Reshaping a minibinder against an archaeal riboflavin synthase

The surface this binder covered on archaeal riboflavin synthase was mostly helical, a stretch of nonpolar side chains bordered by charged ones. Two helices of the 90-residue minibinder lay across it. All structures and binding changes here came from computation, and none from lab measurement.

The target sequence: MGKQVKVGIVDTMFARADMASFAIDEISRRFPGTQIVRSTVPGVKDLAIGCCLLDRKEKPDVLLALGMVGKEPIDTQCGHEASLGIQMAKMKLGKHIVEVFVHEFEGKDEADLHSIFEDRTRKHAANAVLLVSSPEELTKRAGTGVRQGRQDAGRIKKR

The starting binder: SDKIEQYIEEFLEEAEAEGFTEEEVEEVIEEMAEEIRVQLQEVEDYFASKEDPDSPEVQEEKEEFLEDVVEILLVIILARLRAKRAAAEQ

The predicted pose of the binder on its target:
């Protein structure tokens, strides 16, 4: 069996954009031959276990955990809990789970929010593949201030 | 399993050391009961779908996986306890 990168994507029903479609399109375009497997869970607090189960089922080389955090204060706490679960899951699996969260309040309007969903998801999806296939490409970009879903900040200048 | 019981005991000791009462712990677990049930059901469904799910091999895999799931859930419950305390002090 030939070696190719296998990406596992876990997304949520709760997200107001099809984040997995952005990730799949970016990976397919930039990294042809990448195998993609996908599972969908109800919300962000299900992502950690969803990643663990998808890992057992499909054994991907890297995972993406895609979700939206709602705008109510309780939703912010759910996002923190989800992120904590994802961090524990990646340690238990011994592989990268790249978390892609968009908070609903980040967008000024729905068009802006959609742009944030797309940009952040595409950039993280590309990085997920590079973590496994070409980590030197990430090293070339170290310290450049590239942002996910926002305008790049650029390098900090000494002067 | 014995490891799950150990994780629960360690969680309870940590919660007590941080000053959470049994009632506060029970309240948070009750609030989270449905999401805990759904997540454990997903695990049950996954292992029930395996070829020969009652085999000793599959049951051992399930037990090991549940130990990890319980450990993660207990960390999250403690995080919720801390968040509720922080909100109450506000």
């Amino acid at each position: 069996m030939g070696k190719q990168v296998k990406v596992g994507i876990v997304d949520t029903m709760f997200a107001r954009a099809d984040m997995a479609s952005f990730a799949i399109d970016e990976i397919s375009r930039r990294f042809p031959g990448t195998q993609i497997v996908r599972s969908t869970v109800p919300g962000v607090k299900d992502l950690a276990i969803g990643c663990c189960l998808l890992d057992r089922k499909e054994k991907p080389d890297v995972l993406l955990a895609l979700g939206m955090v709602g705008k109510e204060p309780i939703d912010t706490q759910c996002g923190h809990e989800a992120s904590l679960g994802i961090q524990m899951a990646k340690m238990k699996l011994g592989k990268h789970i790249v978390e892609v969260f968009v908070h609903e309040f980040e967008g000024k309007d729905e068009a802006d929010l959609h742009s944030i969903f797309e940009d952040r998801t595409r950039k993280h999806a590309a990085n997920a593949v590079l973590l496994v296939s070409s980590p030197e490409e990430l090293t070339k970009r170290a310290g450049t201030g590239v942002r996910q879903g926002r305008q790049d900040a650029g390098r900090i200048k000494k002067r | 399993s014995d490891k799950i019981e150990q994780y629960i005991e360690e969680f309870l000791e940590e919660a007590e050391a941080e000053g959470f009462t049994e009632e506060e712990v029970e309240e948070v677990i009750e609030e989270m009961a449905e999401e805990i049930r759904v997540q454990l059901q997903e695990v049950e469904d996954y292992f029930a779908s395996k070829e020969d799910p009652d085999s000793p091999e599959v049951q051992e895999e399930k037990e090991e996986f549940l130990e990890d799931v319980v450990e993660i859930l207990l960390v999250i419950i403690l995080a919720r306890l801390r968040a509720k305390r922080a909100a109450a002090e506000q």

Every replacement was made in the binder, on the parent sequence, meaning the best design up to that point.

The first variant was Q39->W + Y46->Q. Q39 had hydrogen-bonded to the backbone of target K45 and touched I49, while Y46 lay against target L53, R56 and K57. The modeled complex suggested that the pair loosened binding. W39 kept only the I49 contact, and Q46 reached only L53, adding a hydrogen bond to its backbone. Tryptophan may have been too bulky for a site that had held a small amide.

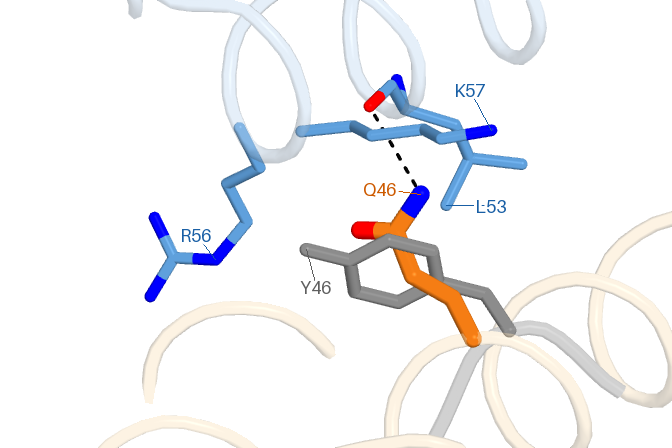
Y46->Q near target L53, R56 and K57, with the old side chain in gray, the new one in orange and target residues in blue. In every panel, a dashed line is a polar contact in that particular model; the text counts only contacts that most of the models share.

In E42->A + R80->I, E42 had only grazed target P42, I49 and L53, and R80 had formed a salt bridge with target E81 while sitting near the like-charged K45. Predicted binding was far worse. No reliable pose emerged, so the loss of the salt bridge was only a possible cause.

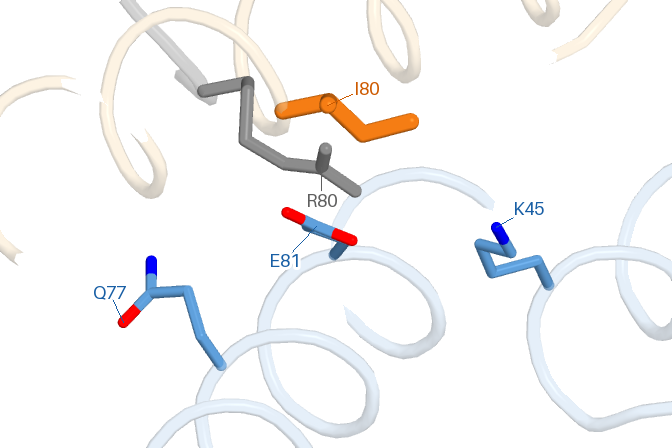
R80->I with target K45, Q77 and E81.

D68->Y + I72->F changed an aspartate that paired with target K92 and an isoleucine resting on target M88 and K92. The computed effect on binding was a reduction. Y68 still touched K92, and F72 met target A48 and M88, but K92 lost its salt bridges to both binder 68 and binder E71. Leaving that lysine without an acidic partner was plausibly costly.

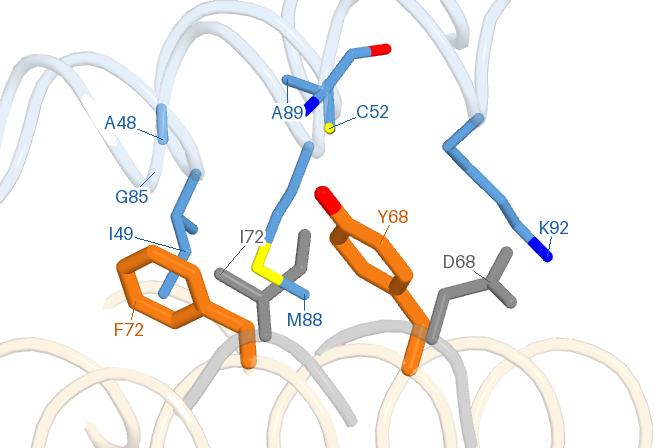
D68->Y + I72->F near target A48, M88 and K92.

V43->L + I76->L involved a valine at the fringe of target I49 and an isoleucine against target E81. The model suggested much looser binding. L43 brushed target L53 instead, and L76 touched L84 as well as E81. These small shifts did not explain so large a drop.

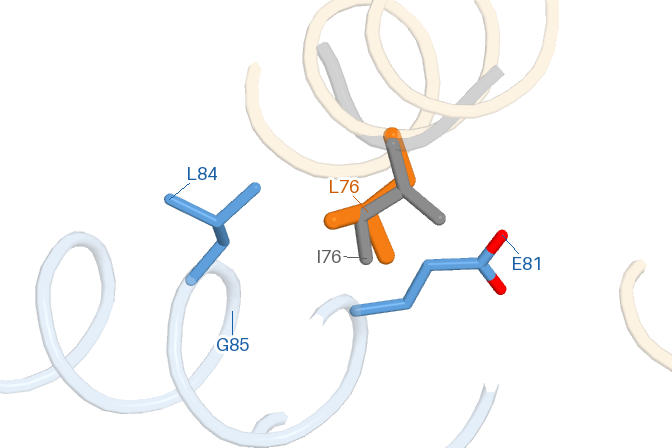
I76->L beside target E81, L84 and G85.

Q39->N + I72->L shortened the glutamine by target K45 and I49 and reshaped the isoleucine on target M88 and K92. Predicted binding was essentially unaffected. N39 kept I49 but lost the backbone hydrogen bond, which therefore seemed dispensable, and L72 settled on target G85 and M88.

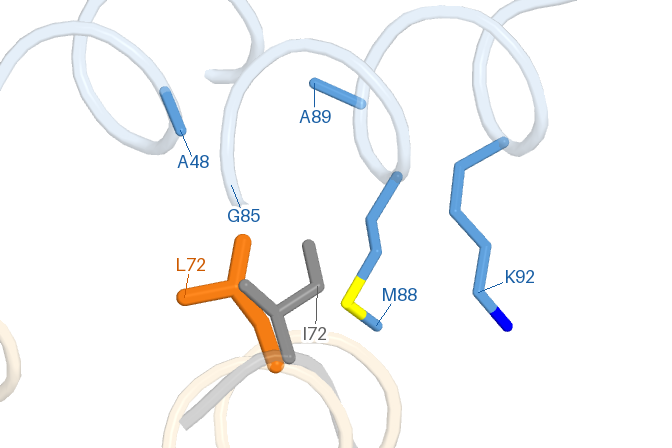
I72->L near target G85, M88 and K92.

Q39->N + E42->M combined the same shortening with a replacement of the glutamate that skimmed target P42, I49 and L53. The predicted effect was a large improvement, and this became the parent sequence. N39 now hydrogen-bonded to target D46, and M42 lay on target I49 and L53. A flexible nonpolar chain probably suited that greasy patch better than a carboxylate did. Q39->N had brought no gain alongside I72->L, which pointed toward the methionine or the pairing, though neither replacement was tested alone.

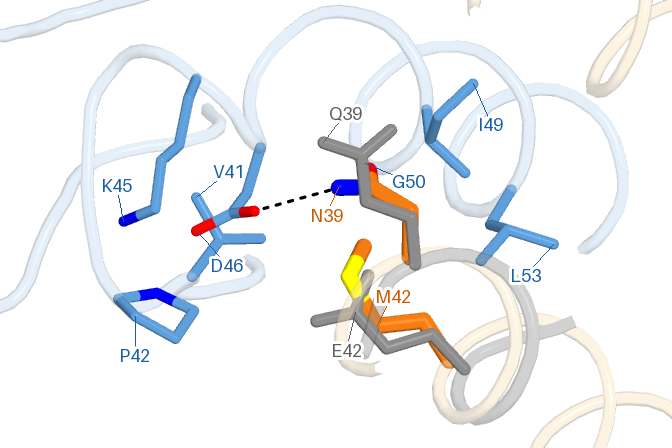
Q39->N + E42->M near target K45, D46, I49 and L53.

In E61->F + F65->L, E61 had made a salt bridge with target R56, and F65 had covered target C52, L53 and R56. Modeling indicated weaker binding than the parent's. F61 touched R56 without balancing its charge, and L65 reached only L53. Either the lost ion pair or the thinner coverage could have been responsible.

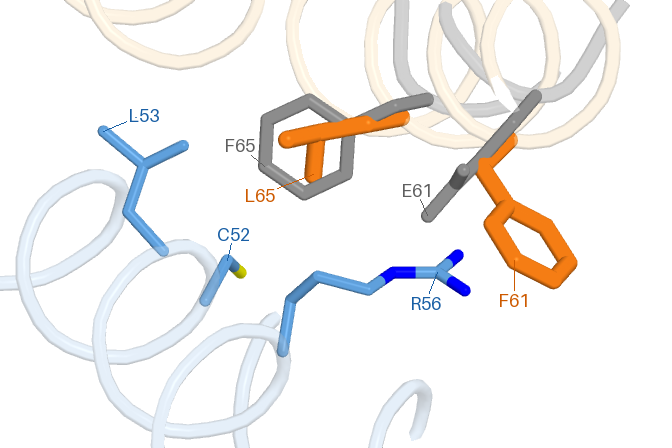
E61->F + F65->L with target C52, L53 and R56.

R37->P + P56->E altered two binder residues with no lasting target contact. Binding was predicted to be worse. The new residues made no steady contact either, so the cause may have been internal: proline lacks the backbone NH that a helix needs, and position 37 sat within the second helix.

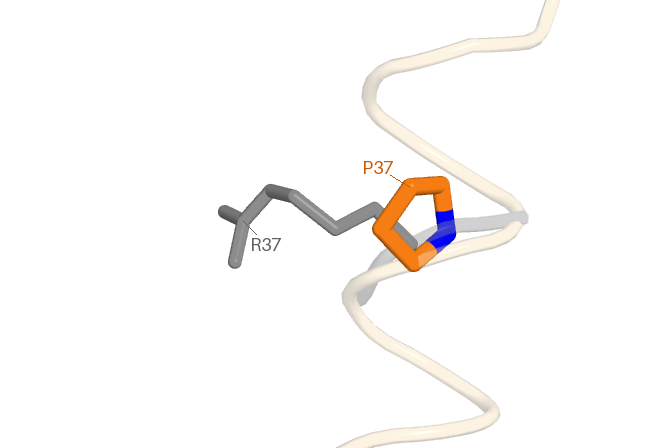
R37->P, with no target residue close enough to draw.

In F47->Q + E71->V, F47 had just reached target R56, while E71 touched target M88 and paired with K92. The computed effect was neutral. Q47 had no steady contact, and V71 leaned on M88 and K92 without a salt bridge. Binder D68, also a partner of K92, may have made the second acid unnecessary.

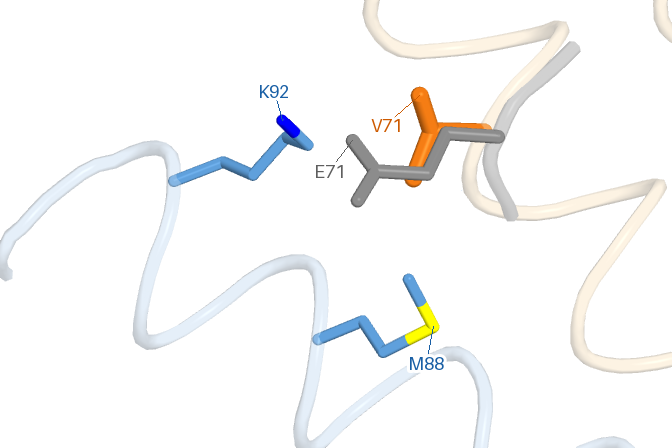
E71->V beside target M88 and K92.

F47->R + I76->M changed that same peripheral phenylalanine and the isoleucine on target E81. The modeled complex suggested tighter binding, and the variant became the new parent sequence. R47 made no steady contact and M76 stayed on E81, but binder M42 gained target V41 and G50, and binder F65 gained target I49. The binder may have seated more snugly, though the credit could not be assigned to either replacement.

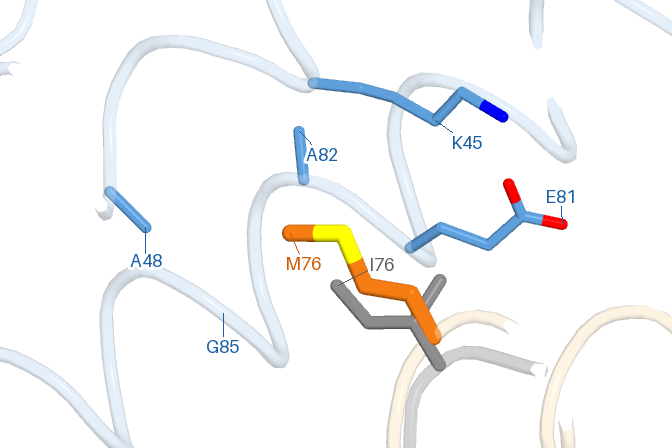
I76->M near target K45, E81 and G85.

V38->R + V75->L enlarged valines that sat on target P42 and M88, respectively. Expected binding stayed about the same. R38 added a salt bridge to target D46 and L75 added target L84, while binder M42 lost target V41. Extra contacts did not amount to a predicted gain.

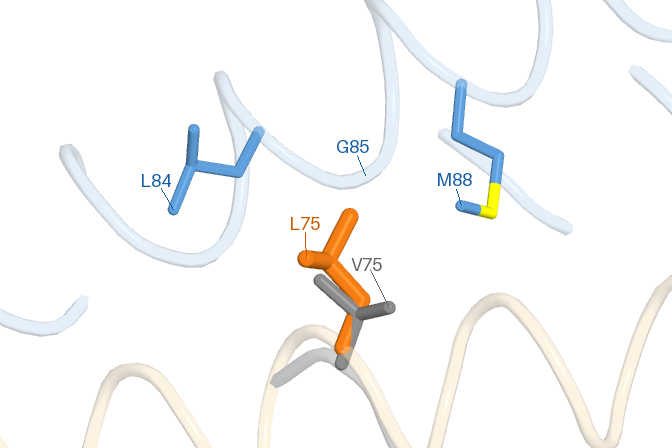
V75->L with target L84, G85 and M88.

E35->D + V38->R shortened the acid paired with target K45 and again replaced the valine on target P42. The predicted effect was neutral. D35 kept its salt bridge but lay near the like-charged target D46, with which R38 paired. Either acid length seemed able to serve K45.

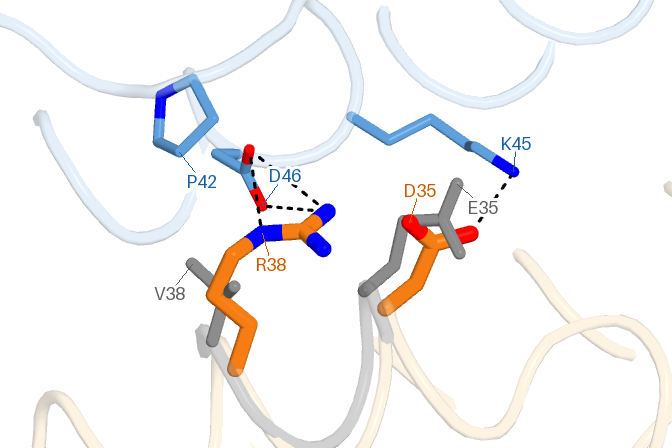
E35->D + V38->R near target P42, K45 and D46.

V38->R + R85->Q joined the replacement by target P42 with one at an arginine that had no consistent target contact. The model suggested no real change in binding, and Q85 stayed clear of the target too. In all three R38 variants, the bridge to target D46 appeared and binder M42 lost target V41, so one may have offset the other.

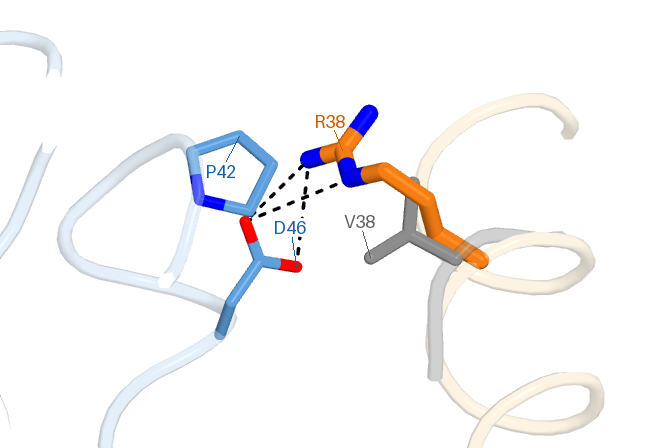
V38->R beside target P42 and D46.

Y46->D + F65->M removed two rings, Y46 from target L53, R56 and K57, and F65 from target I49, C52, L53 and R56. Predicted binding was largely unaffected. The binder's new aspartate touched only L53, whereas M65 retained C52, L53 and R56. Methionine apparently covered enough of that patch, more than leucine had, and the tyrosine looked less essential than its contacts implied.

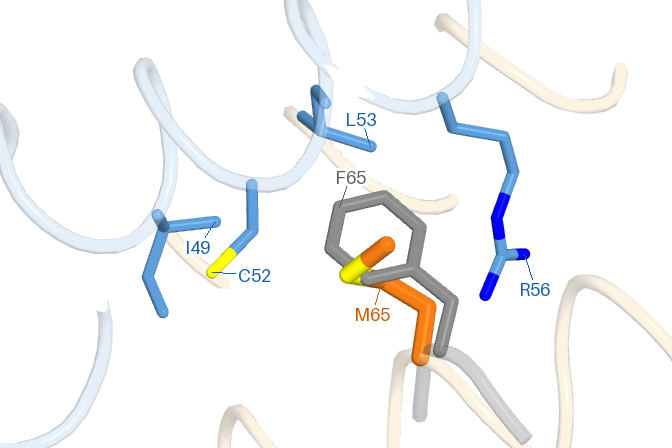
F65->M against target I49, C52, L53 and R56.

In E71->P + V75->T, E71 had contacted target M88 and bridged to K92, and V75 had rested on M88. The modeled effect on binding was neutral. P71 still touched K92, and T75, close to valine in shape, stayed on M88. Proline was tolerated despite the helix, and the salt bridge again seemed optional.

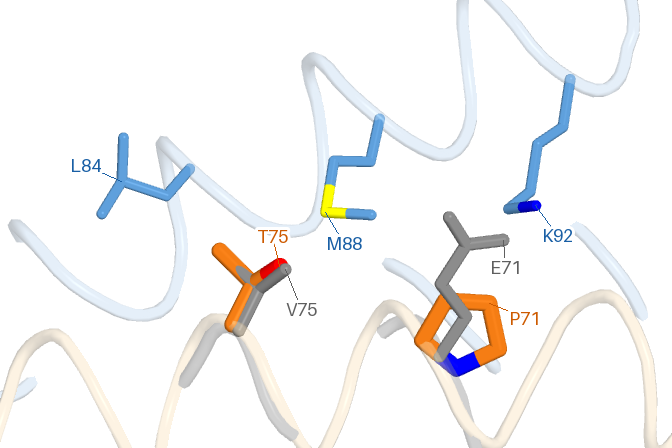
E71->P + V75->T near target L84, M88 and K92.

F65->Y + E71->A added a hydroxyl to the ring on target I49, C52, L53 and R56, and trimmed the glutamate on target M88 and K92. Modeling pointed to looser binding. Y65 kept its contacts and hydrogen-bonded to the backbone of I49, but binder M42 lost target G50 and L53, and A71 hardly reached its neighbors. The hydroxyl may have disturbed the nonpolar packing, or alanine may have been too small.

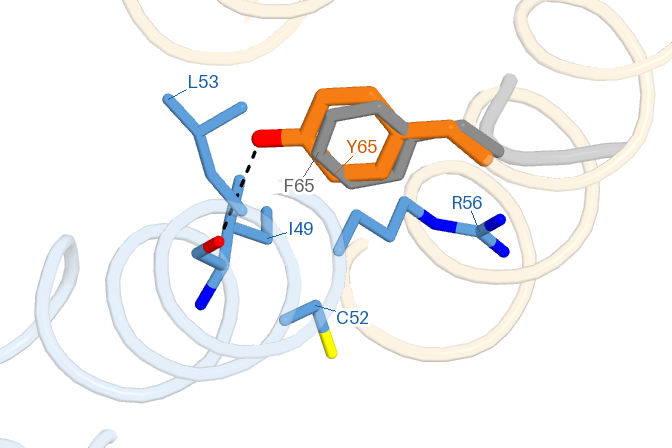
F65->Y with target I49, C52, L53 and R56.

N39->L + E71->I put nonpolar side chains in place of the asparagine bonded to target D46 and the glutamate paired with target K92. Computed binding was far worse, with no trustworthy pose to inspect. Since position 71 had accepted valine and proline, suspicion fell on leucine, which could not hydrogen-bond to D46, but the variant did not isolate it.

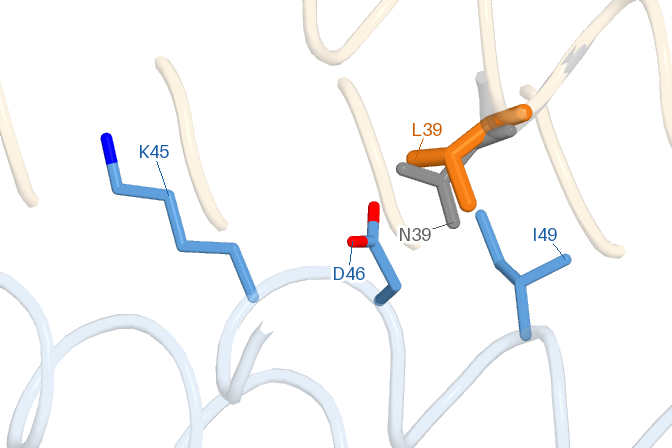
N39->L near target K45, D46 and I49.

E71->K + M76->N reversed the charge beside target K92 and M88 and replaced the methionine on target E81. The predicted effect was neutral. K71 touched only M88, and N76 hydrogen-bonded to the backbone of E81, perhaps making up for some lost packing. The parent sequence was kept.

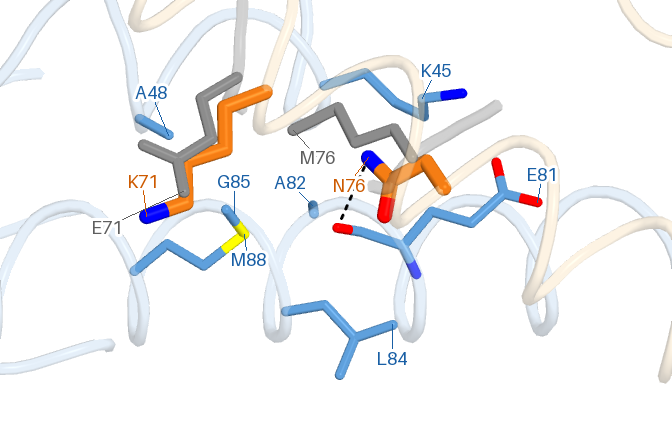
E71->K + M76->N near target E81, L84 and M88.

The best design overall carried Q39->N + E42->M + F47->R + I76->M. It had a confidently modeled interface and was predicted to bind far better than the starting binder.

The final sequence: SDKIEQYIEEFLEEAEAEGFTEEEVEEVIEEMAEEIRVNLQMVEDYRASKEDPDSPEVQEEKEEFLEDVVEILLVMILARLRAKRAAAEQ

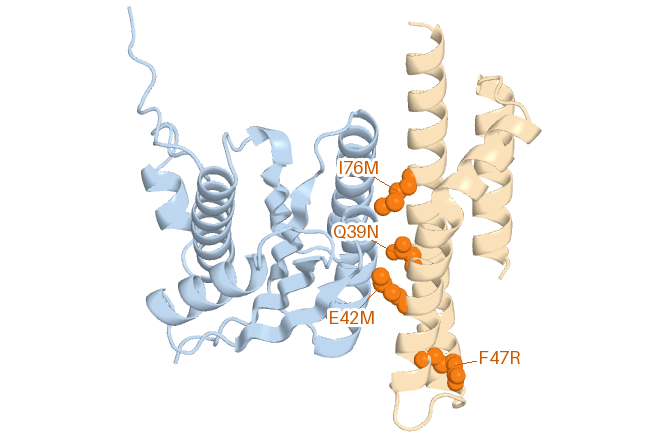
The final complex, with the target in pale blue, the binder in pale orange and the side chains that differ from the start as orange spheres.

For this target, the predictions favored nonpolar coverage around its I49 and L53, supplied by binder M42 and by phenylalanine or methionine at 65, with V69, I72 and L73 also meeting I49. They favored a small polar side chain at binder 39, with asparagine facing target D46, and an aliphatic one at 72 on target M88. At the edges, the best model paired a binder acid at 35 with target K45, binder D68 with target R56 and K92, and binder R80 with target E81. Methionine at 76 came with a predicted gain, though asparagine also served, and binder positions 38, 71 and 75 had some latitude.

The predictions disfavored variants with tryptophan or leucine at binder 39, leucine or tyrosine at 65, aromatics at 68 and 72, proline at 37, leucines at 43 and 76, or alanine at 42 with isoleucine at 80. Because replacements always came in pairs, these were cautions about combinations more than verdicts on single residues.